# Reshaping a nanobody against alkylmercury lyase

The starting design is a nanobody (VHH) that sits with all three binding loops, CDR1 to CDR3, against bacterial alkylmercury lyase.

Target: MAIDEAVHRLHDRLPLKGRQRQLDKELLQIHKAILRSFVERGYPLRKKEIAGMLSDTDVTKALVRLCEDDLLILDTQSEEPIGAYPMTMENTPHRLIVNGHEIHAMCALDALAVSPMFGIETQIDSHCHISGEPIYLRQKEMEILEAKPSLDVHVGIRWQTPTTCAAHSLCLEMIFLGDRDRMKEWQGSEMESREVFVLHEAVEFAAAFFVPLMEE

Starting design: QVQLQESGGGLVQAGGSLRLSCTYSGQTNLIVPFGWFRQAPGKERETVATIKQITGGTQYADAVKGRFTISRDNAKDTVYLEMNSLKPEDTAVYYCASRRGGGGGGEYDNWGQGTQVTVSS

Modelled complex:
């Protein structure tokens, strides 16, 4: 599948930029500030920090507004921000080192997006979904500077059928695959629902989908 | 936790109308969207309609567009599903559900008990 078709298909399921574009200026700046905070500090803005950026909206309403469009995820107990695509504080399999901070990506494709979004080098520690063996990537913007086990790492996306998913930004599985053999094993005969990308295609895909969130 | 209680189901002839109600209570301050879902015998549960808390934006399954309307009345802590031009294919148990803004995922995590809608020919 061409990259622009894949970006379009992902937008149909998780229209992050379209939803961000509908925010007023105040909330737009808060959303971008949350994303920057992950990279700059290693965690998102706190509820009190978000409240300090609001002129006349209570913080609960602002949080709900961002969450209802999947632009923000809160911890269920503390109700503090913990995630904003592509980044999260939750202990996902996709660990990132950025600016000396440890954070996590939501999914495999998300992990490849952080470097091009912010123009900074990242290290990615993950695993092959099939074999469990470690995957390490060092990335600067669109370039993979180092890859283990090799540059033959792939990304897989399992598209869910619309009839089996409720309201839908999160019916996706996006994973790393250690090499072409693990990719073939994972994909099997399900080529319509299980789409695969070689590493450079996955980087292009991730950037095309996520970089627009940081545009002025 | 959010508690959800559906009402308004019943038996109706094809072409008829029903309005379902979902009354909610409990920890509602971070509820992100509400949704109506349905499950017919032998089929998987499917989305019927959703409504967002702040923007009021709605979404509908293709099978019900133009016939069903989701709405809410915050003064009554109630979400409605107005169902018009009912067809036998709309026969199902209808569930109200909500999702809170926590935990990642997007799964609806609070469900009502369900209300039966039966459309006879």
């Amino acid at each position: 599948m061409a990259i622009d078709e894949a970006v379009h298909r992902l937008h149909d399921r998780l229209p992050l930029k379209g939803r961000q574009r509908q925010l007023d200026k105040e909330l737009l700046q808060i959303h971008k500030a949350i994303l920057r905070s992950f990279v700059e500090r290693g965690y998102p803005l706190r509820k009190k920090e978000i409240a300090g950026m609001l002129s006349d909206t209570d913080v609960t309403k602002a949080l709900v507004r961002l969450c209802e469009d999947d632009l923000l995820i809160l911890d269920t107990q503390s109700e503090e921000p913990i995630g904003a695509y592509p980044m999260t504080m939750e202990n996902t399999p996709h660990r990132l080192i950025v600016n000396g901070h440890e954070i996590h990506a939501m999914c495999a494709l998300d992990a490849l997006a952080v470097s091009p979004m912010f123009g900074i080098e990242t290290q990615i520690d993950s695993h092959c979904h099939i074999s469990g063996e470690p995957i390490y990537l060092r990335q600067k913007e669109m370039e993979i500077l180092e890859a283990k086990p090799s540059l033959d790492v792939h990304v897989g996306i399992r598209w869910q059928t619309p009839t089996t998913c409720a309201a839908h930004s999160l019916c996706l599985e996006m994973i790393f695959l250690g090499d072409r053999d693990r990719m073939k094993e994972w994909q099997g005969s399900e080529m319509e629902s299980r789409e695969v990308f070689v590493l450079h295609e996955a980087v292009e895909f991730a950037a095309a989908f996520f970089v627009p969130l940081m545009e002025e | 936790q959010v508690q959800l209680q559906e009402s308004g189901g019943g038996l109706v002839q094809a072409g008829g109308s029903l309005r379902l109600s979902c009354t909610y209570s409990g920890q509602t301050n971070l509820i992100v969207p509400f949704g109506w879902f349905r499950q017919a015998p032998g089929k998987e549960r499917e989305t019927v309609a959703t409504i967002k808390q702040i923007t009021g934006g709605t979404q509908y399954a293709d099978a019900v567009k133009g016939r069903f309307t989701i709405s809410r009345d915050n003064a009554k802590d109630t979400v409605y599903l107005e169902m018009n031009s009912l067809k036998p294919e709309d026969t199902a148990v209808y569930y109200c559900a909500s999702r809170r803004g926590g935990g990642g995922g997007g799964e609806y995590d609070n469900w009502g008990q369900g209300t039966q809608v039966t459309v006879s020919s």

Every structure and outcome here comes from computation, not measurement. Numbering is sequential along each chain, with no antibody scheme applied.

In CDR2, Q53, I54 and T55 hydrogen-bond to E68 on a target helix, while K52 forms a salt bridge with target D69. In CDR1, V32 rests on the same helix and L30 meets target L74 and E79. In CDR3, R99 pairs with target D70, G101 bonds to the backbone of target L74, and Y108 lies against target A167.

Each design makes swaps in the baseline, the best binder so far, and is compared with it.

## 1. N29H

Would the binder bind better or worse after N29H?

Result: Better, by prediction. In CDR1, N29 only grazes target T60, V64 and E79, whereas histidine rests against E79 and hydrogen-bonds to it. A ring that can donate a hydrogen bond plausibly suits this carboxylate. Binder G102 also gains a backbone bond with target L74. N29H is kept.

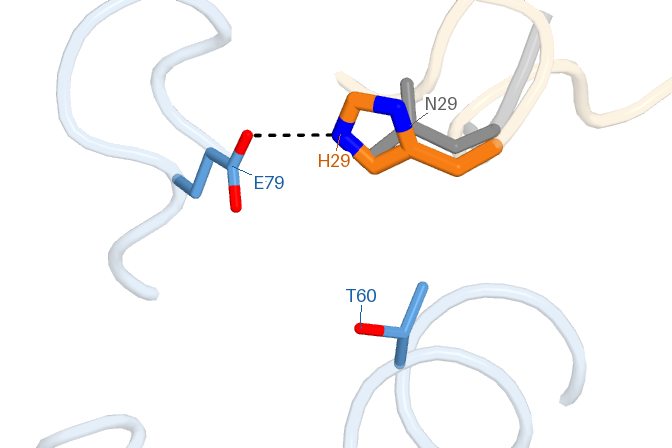
N29H near target T60 and E79, with the old side chain gray, the new one orange and target residues blue. Only one of the repeated predictions is pictured each time, with dashes for its possible hydrogen bonds; the text follows the consensus of the predictions, so the two can differ.

## 2. G104M

How would you describe the impact of G104M on binding?

Result: Negative, as modelled. G104 in CDR3 has no steady partner, and methionine reaches target M106. That added hydrophobic contact does not explain the decline. The baseline stays.

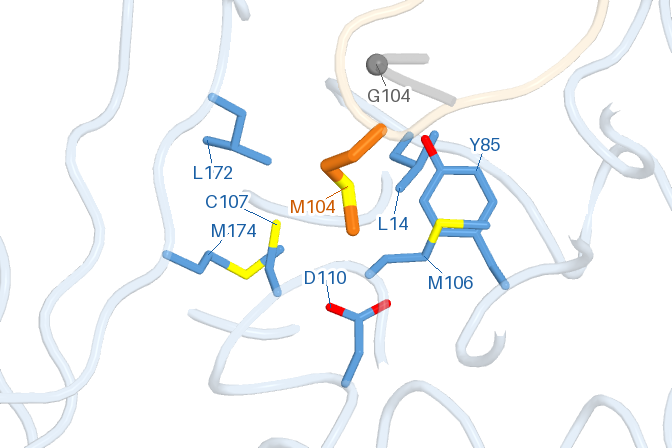
G104M near target Y85 and M106, with the old binder laid onto the new pose.

## 3. G103V/G104M

Is G103V/G104M favourable or unfavourable for binding?

Result: Predicted unfavourable. Binder position 103 touches the target lightly before and after. Previously unengaged position 104 now meets target L172 and makes a backbone hydrogen bond to target Y85. These gains leave the outcome unexplained, and neither swap is kept.

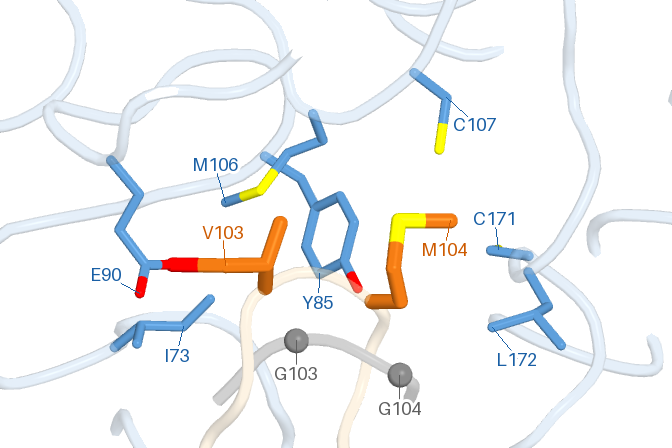
G103V/G104M near target I73, Y85 and L172, with the old binder laid onto the new pose.

## 4. I31Y/T55H

Would binding be better or worse after I31Y/T55H?

Result: Far worse, by prediction. In the baseline, I31 brushes target V64, while T55 lies against target R65 and hydrogen-bonds to target E68. The variant cannot be placed reliably, so its contacts are unknown. Both swaps are dropped.

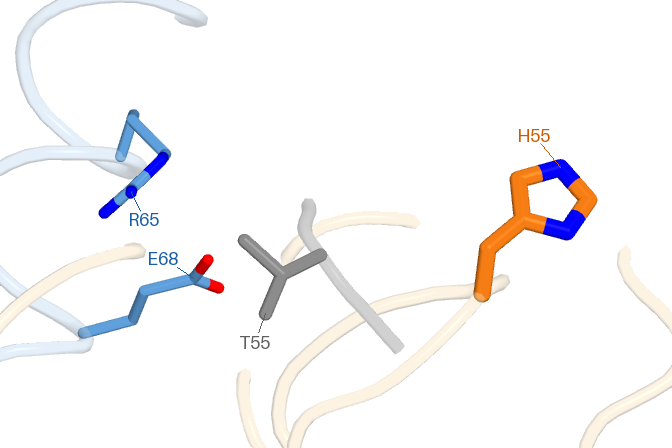
T55H near target R65 and E68, with the variant laid onto the earlier pose.

## 5. G101P/E107Y

What impact does G101P/E107Y have on binding?

Result: The expected impact is negative. P101 presses on target C67 and L74, which glycine only skims, but Y107 loses glutamate's contact with target L170. The backbone bond between binder G102 and target L74 also goes. Either swap could be responsible, and the baseline stands.

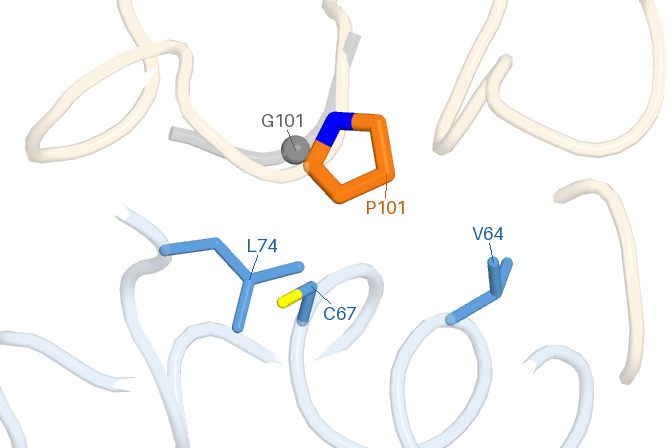
G101P beside target V64, C67 and L74.

## 6. G103V

Is G103V alone favourable or unfavourable for binding?

Result: Unfavourable, as computed. Glycine brushes target I73, L74 and E90, and valine merely brushes target I73 and T76. Such faint contacts offer no clear cause. The swap is dropped.

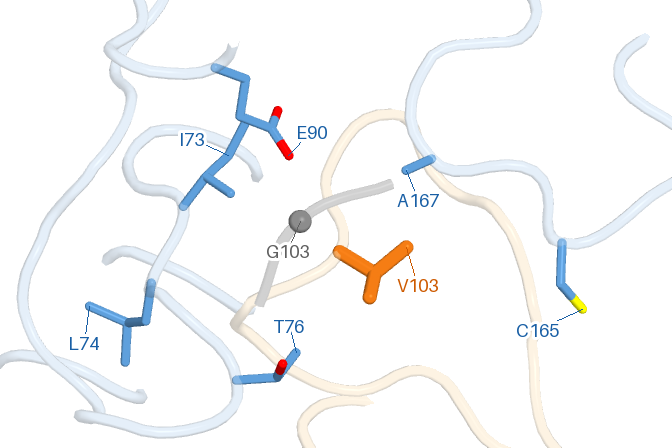
G103V near target I73, L74 and T76.

## 7. I54W/G104Y

Would the binder fare better or worse with I54W/G104Y?

Result: Far worse, the prediction says. Baseline I54 nestles among target K61, V64, R65 and E68, while G104 has no steady partner. No trustworthy pose emerges for the variant. Tryptophan may be too large for that helix surface, though tyrosine could also be at fault. Neither is kept.

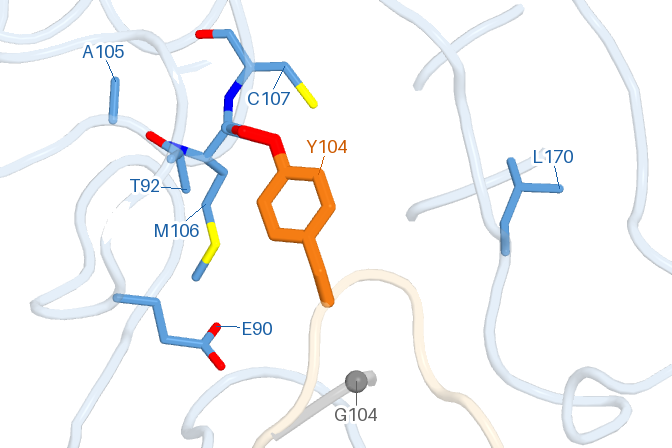
G104Y near target E90, M106 and L170.

## 8. I31Y

How does I31Y alone affect binding?

Result: Negatively, as modelled, so it is dropped. Position 31 trades a light touch on target V64 for one on target T76, and the binder shifts. Binder L30, V32 and R100 gain contacts, but G102 loses its bond to target L74. The decline is smaller than with I31Y/T55H, suggesting that T55H adds harm there.

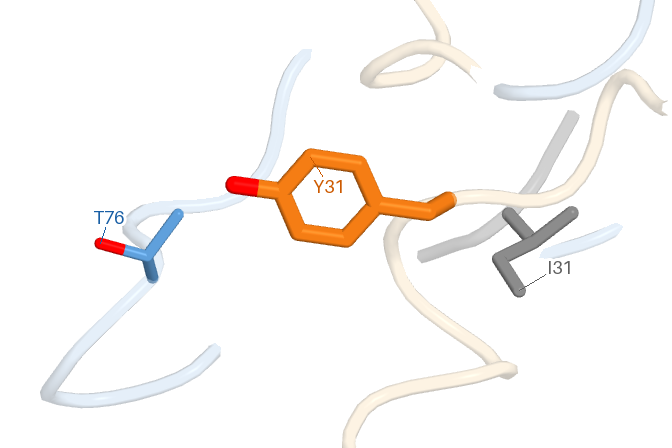
I31Y near target T76, with the old binder laid onto the new pose.

## 9. P33V/G101A

Is P33V/G101A favourable or unfavourable for binding?

Result: Predicted favourable, and both swaps join the baseline. V33 just reaches target E68, where proline has no steady contact. A101 settles against target C67 and L74 more closely than glycine, although binder G102 loses its backbone bond. A methyl group plausibly suits this nonpolar patch, but P101 makes similar contacts in design 5, and neither swap can take sole credit.

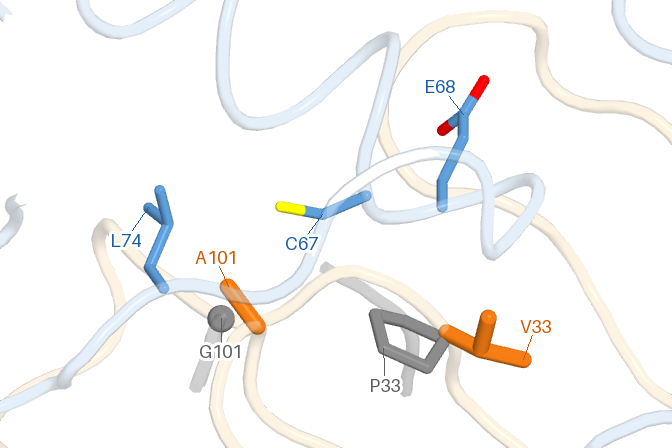
P33V/G101A beside target C67, E68 and L74.

## 10. E107G

Would binding be better or worse after E107G?

Result: Neither; it is expected to be similar. Glutamate only skims target C165 and C171, and glycine makes no lasting contact, so there seems little to lose. The baseline retains E107.

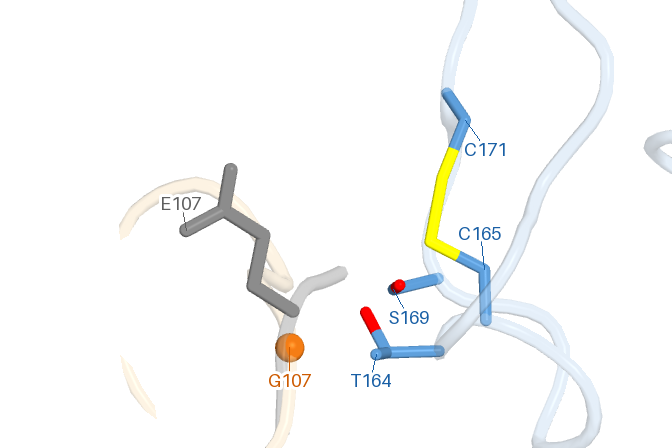
E107G near target C165, S169 and C171.

## 11. R100S/G103V

How would you describe the impact of R100S/G103V?

Result: Positive, by prediction, and both are kept. Position 100 grazes target T76 before and after, while V103 adds a light touch on target I73. The clearer gains are hydrogen bonds elsewhere: binder Q27 to the backbone of target T76, A101 backbone to backbone with target L74, and the G105 backbone to target D70.

The pair may help the loops settle. G103V alone hurts an earlier baseline, so its effect may depend on its neighbours.

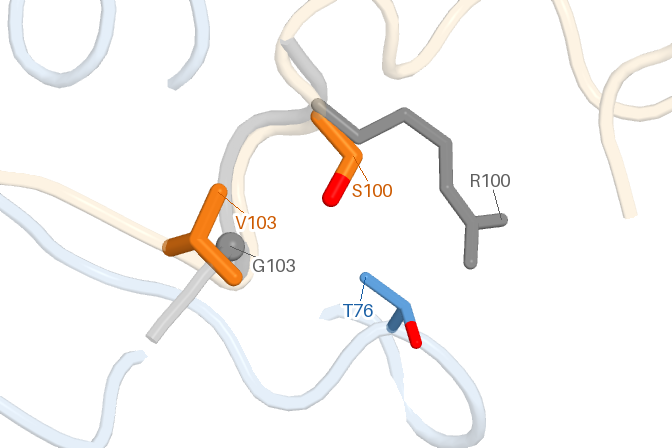
R100S/G103V near target T76.

## 12. G104M/E107G

Is G104M/E107G favourable or unfavourable for binding?

Result: Neither; the prediction looks neutral. G104 only brushes target D70 and I73, whereas methionine lies against both, plus target L72, Y85 and M106. Position 107 gains faint contact with target A166 and A167. More contact brings no evident benefit, and the baseline stays.

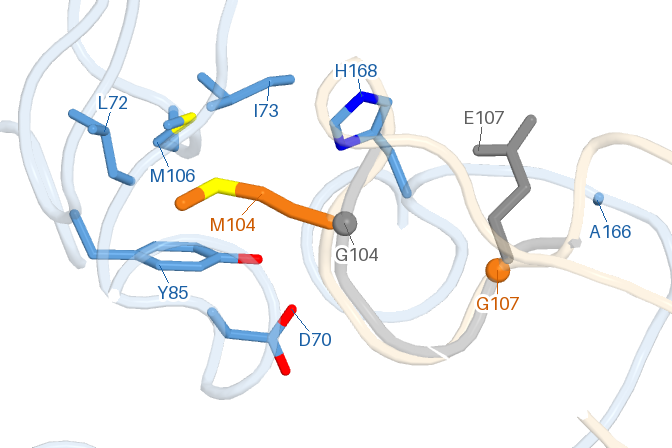
G104M/E107G near target D70, I73, Y85 and A166.

## 13. V32I/G106E

Would the binder bind better or worse after V32I/G106E?

Result: Far worse, as computed. I32 keeps valine's contacts with target V64, C67 and E68. E106 turns a light touch on target S169 into close contact and a hydrogen bond to its backbone. The contacts do not explain the drop, and both swaps are discarded.

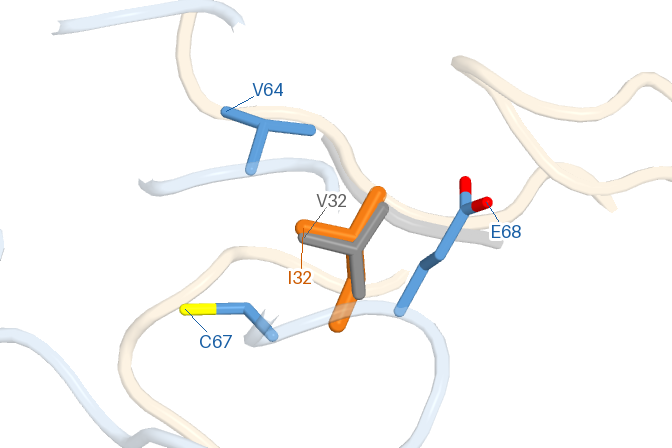
V32I beside target V64, C67 and E68.

## 14. H29F/T55K

What is the impact of H29F/T55K on binding?

Result: Negative, by prediction. F29 still rests on target E79 but cannot supply histidine's hydrogen bond. K55 gains a salt bridge with target D69 and a hydrogen bond to target Q22, yet loses threonine's side-chain bond to target E68 and brings positive charge near target R65. Binder Q27 also loses its bond. The costs seem to outweigh the gains, and neither swap is kept.

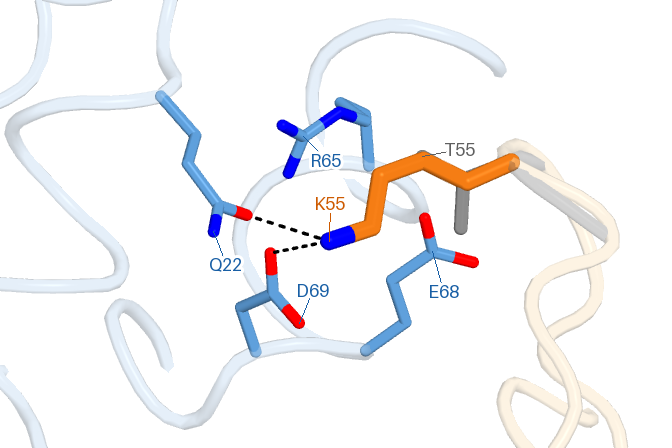
T55K among target Q22, R65, E68 and D69.

## 15. G102L

Is G102L favourable or unfavourable for binding?

Result: Strongly unfavourable, as modelled. Glycine skims target I73, L74 and T76, while leucine presses on the latter two. The pose shifts, binder Q27 and H29 lose their hydrogen bonds, and L30 leaves target T76. A bulky side chain probably cannot fit here without displacing CDR1. The baseline stands.

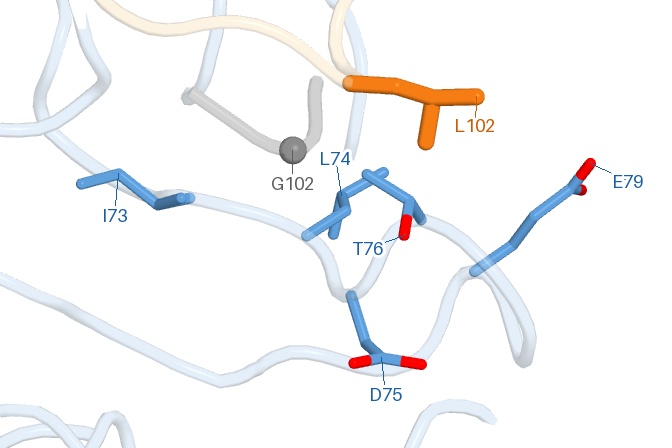
G102L near target L74, T76 and E79.

## 16. G102K/G106A

Would binding be better or worse after G102K/G106A?

Result: Far worse, by prediction. K102 leans on target T76, which glycine only grazes, while position 106 remains in light contact around target S169. Binder Q27 and L30 lose hold of target T76, and G105 loses its bond to target D70. This echoes G102L, though G106A may contribute. Neither is kept.

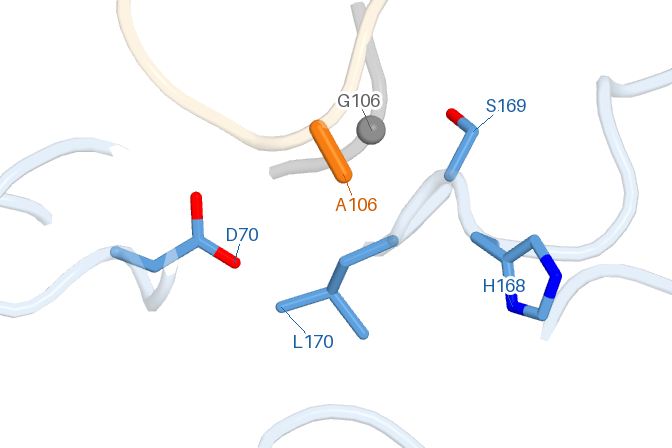
G106A near target D70, H168, S169 and L170.

## What does this target want from a binder?

The best design is design 11, carrying N29H/P33V/R100S/G101A/G103V. Its interface is confidently modelled, and it is predicted to bind far better than the start.

Final design: QVQLQESGGGLVQAGGSLRLSCTYSGQTHLIVVFGWFRQAPGKERETVATIKQITGGTQYADAVKGRFTISRDNAKDTVYLEMNSLKPEDTAVYYCASRSAGVGGGEYDNWGQGTQVTVSS

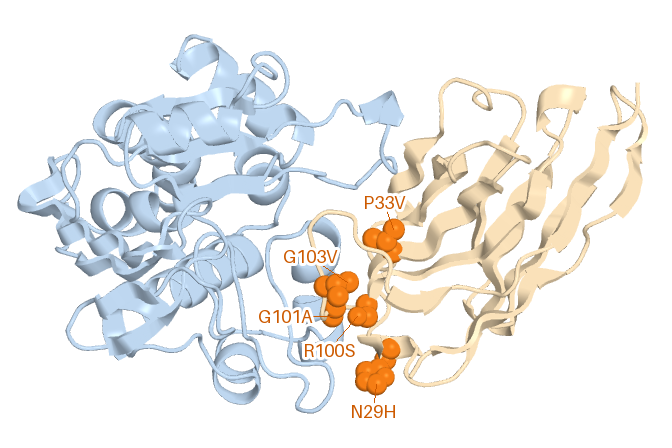
The final complex, with the target pale blue, the binder pale orange and side chains that differ from the start as orange spheres.

On the target helix, the predictions favour keeping the original grip: binder Q53, I54 and T55 hydrogen-bonded to target E68, with aliphatic V32, V33 and I54 supplying close contact. Positive K52 and R99 complement target D69 and D70.

Along the adjoining target loop, they favour a hydrogen-bonding ring at binder position 29 for target E79, Q27 and L30 against target T76, and a small alanine at 101 against target C67 and L74. Glycine suits binder position 102, and S100 and V103 are supported only as a pair.

They argue against long side chains at binder position 102 and tyrosine at 31. Enlarging I54 or T55 also looks risky, though that evidence comes from paired swaps. Methionine at 104 adds contact without predicted benefit, so preserving the fit across all three loops appears more useful than covering extra surface.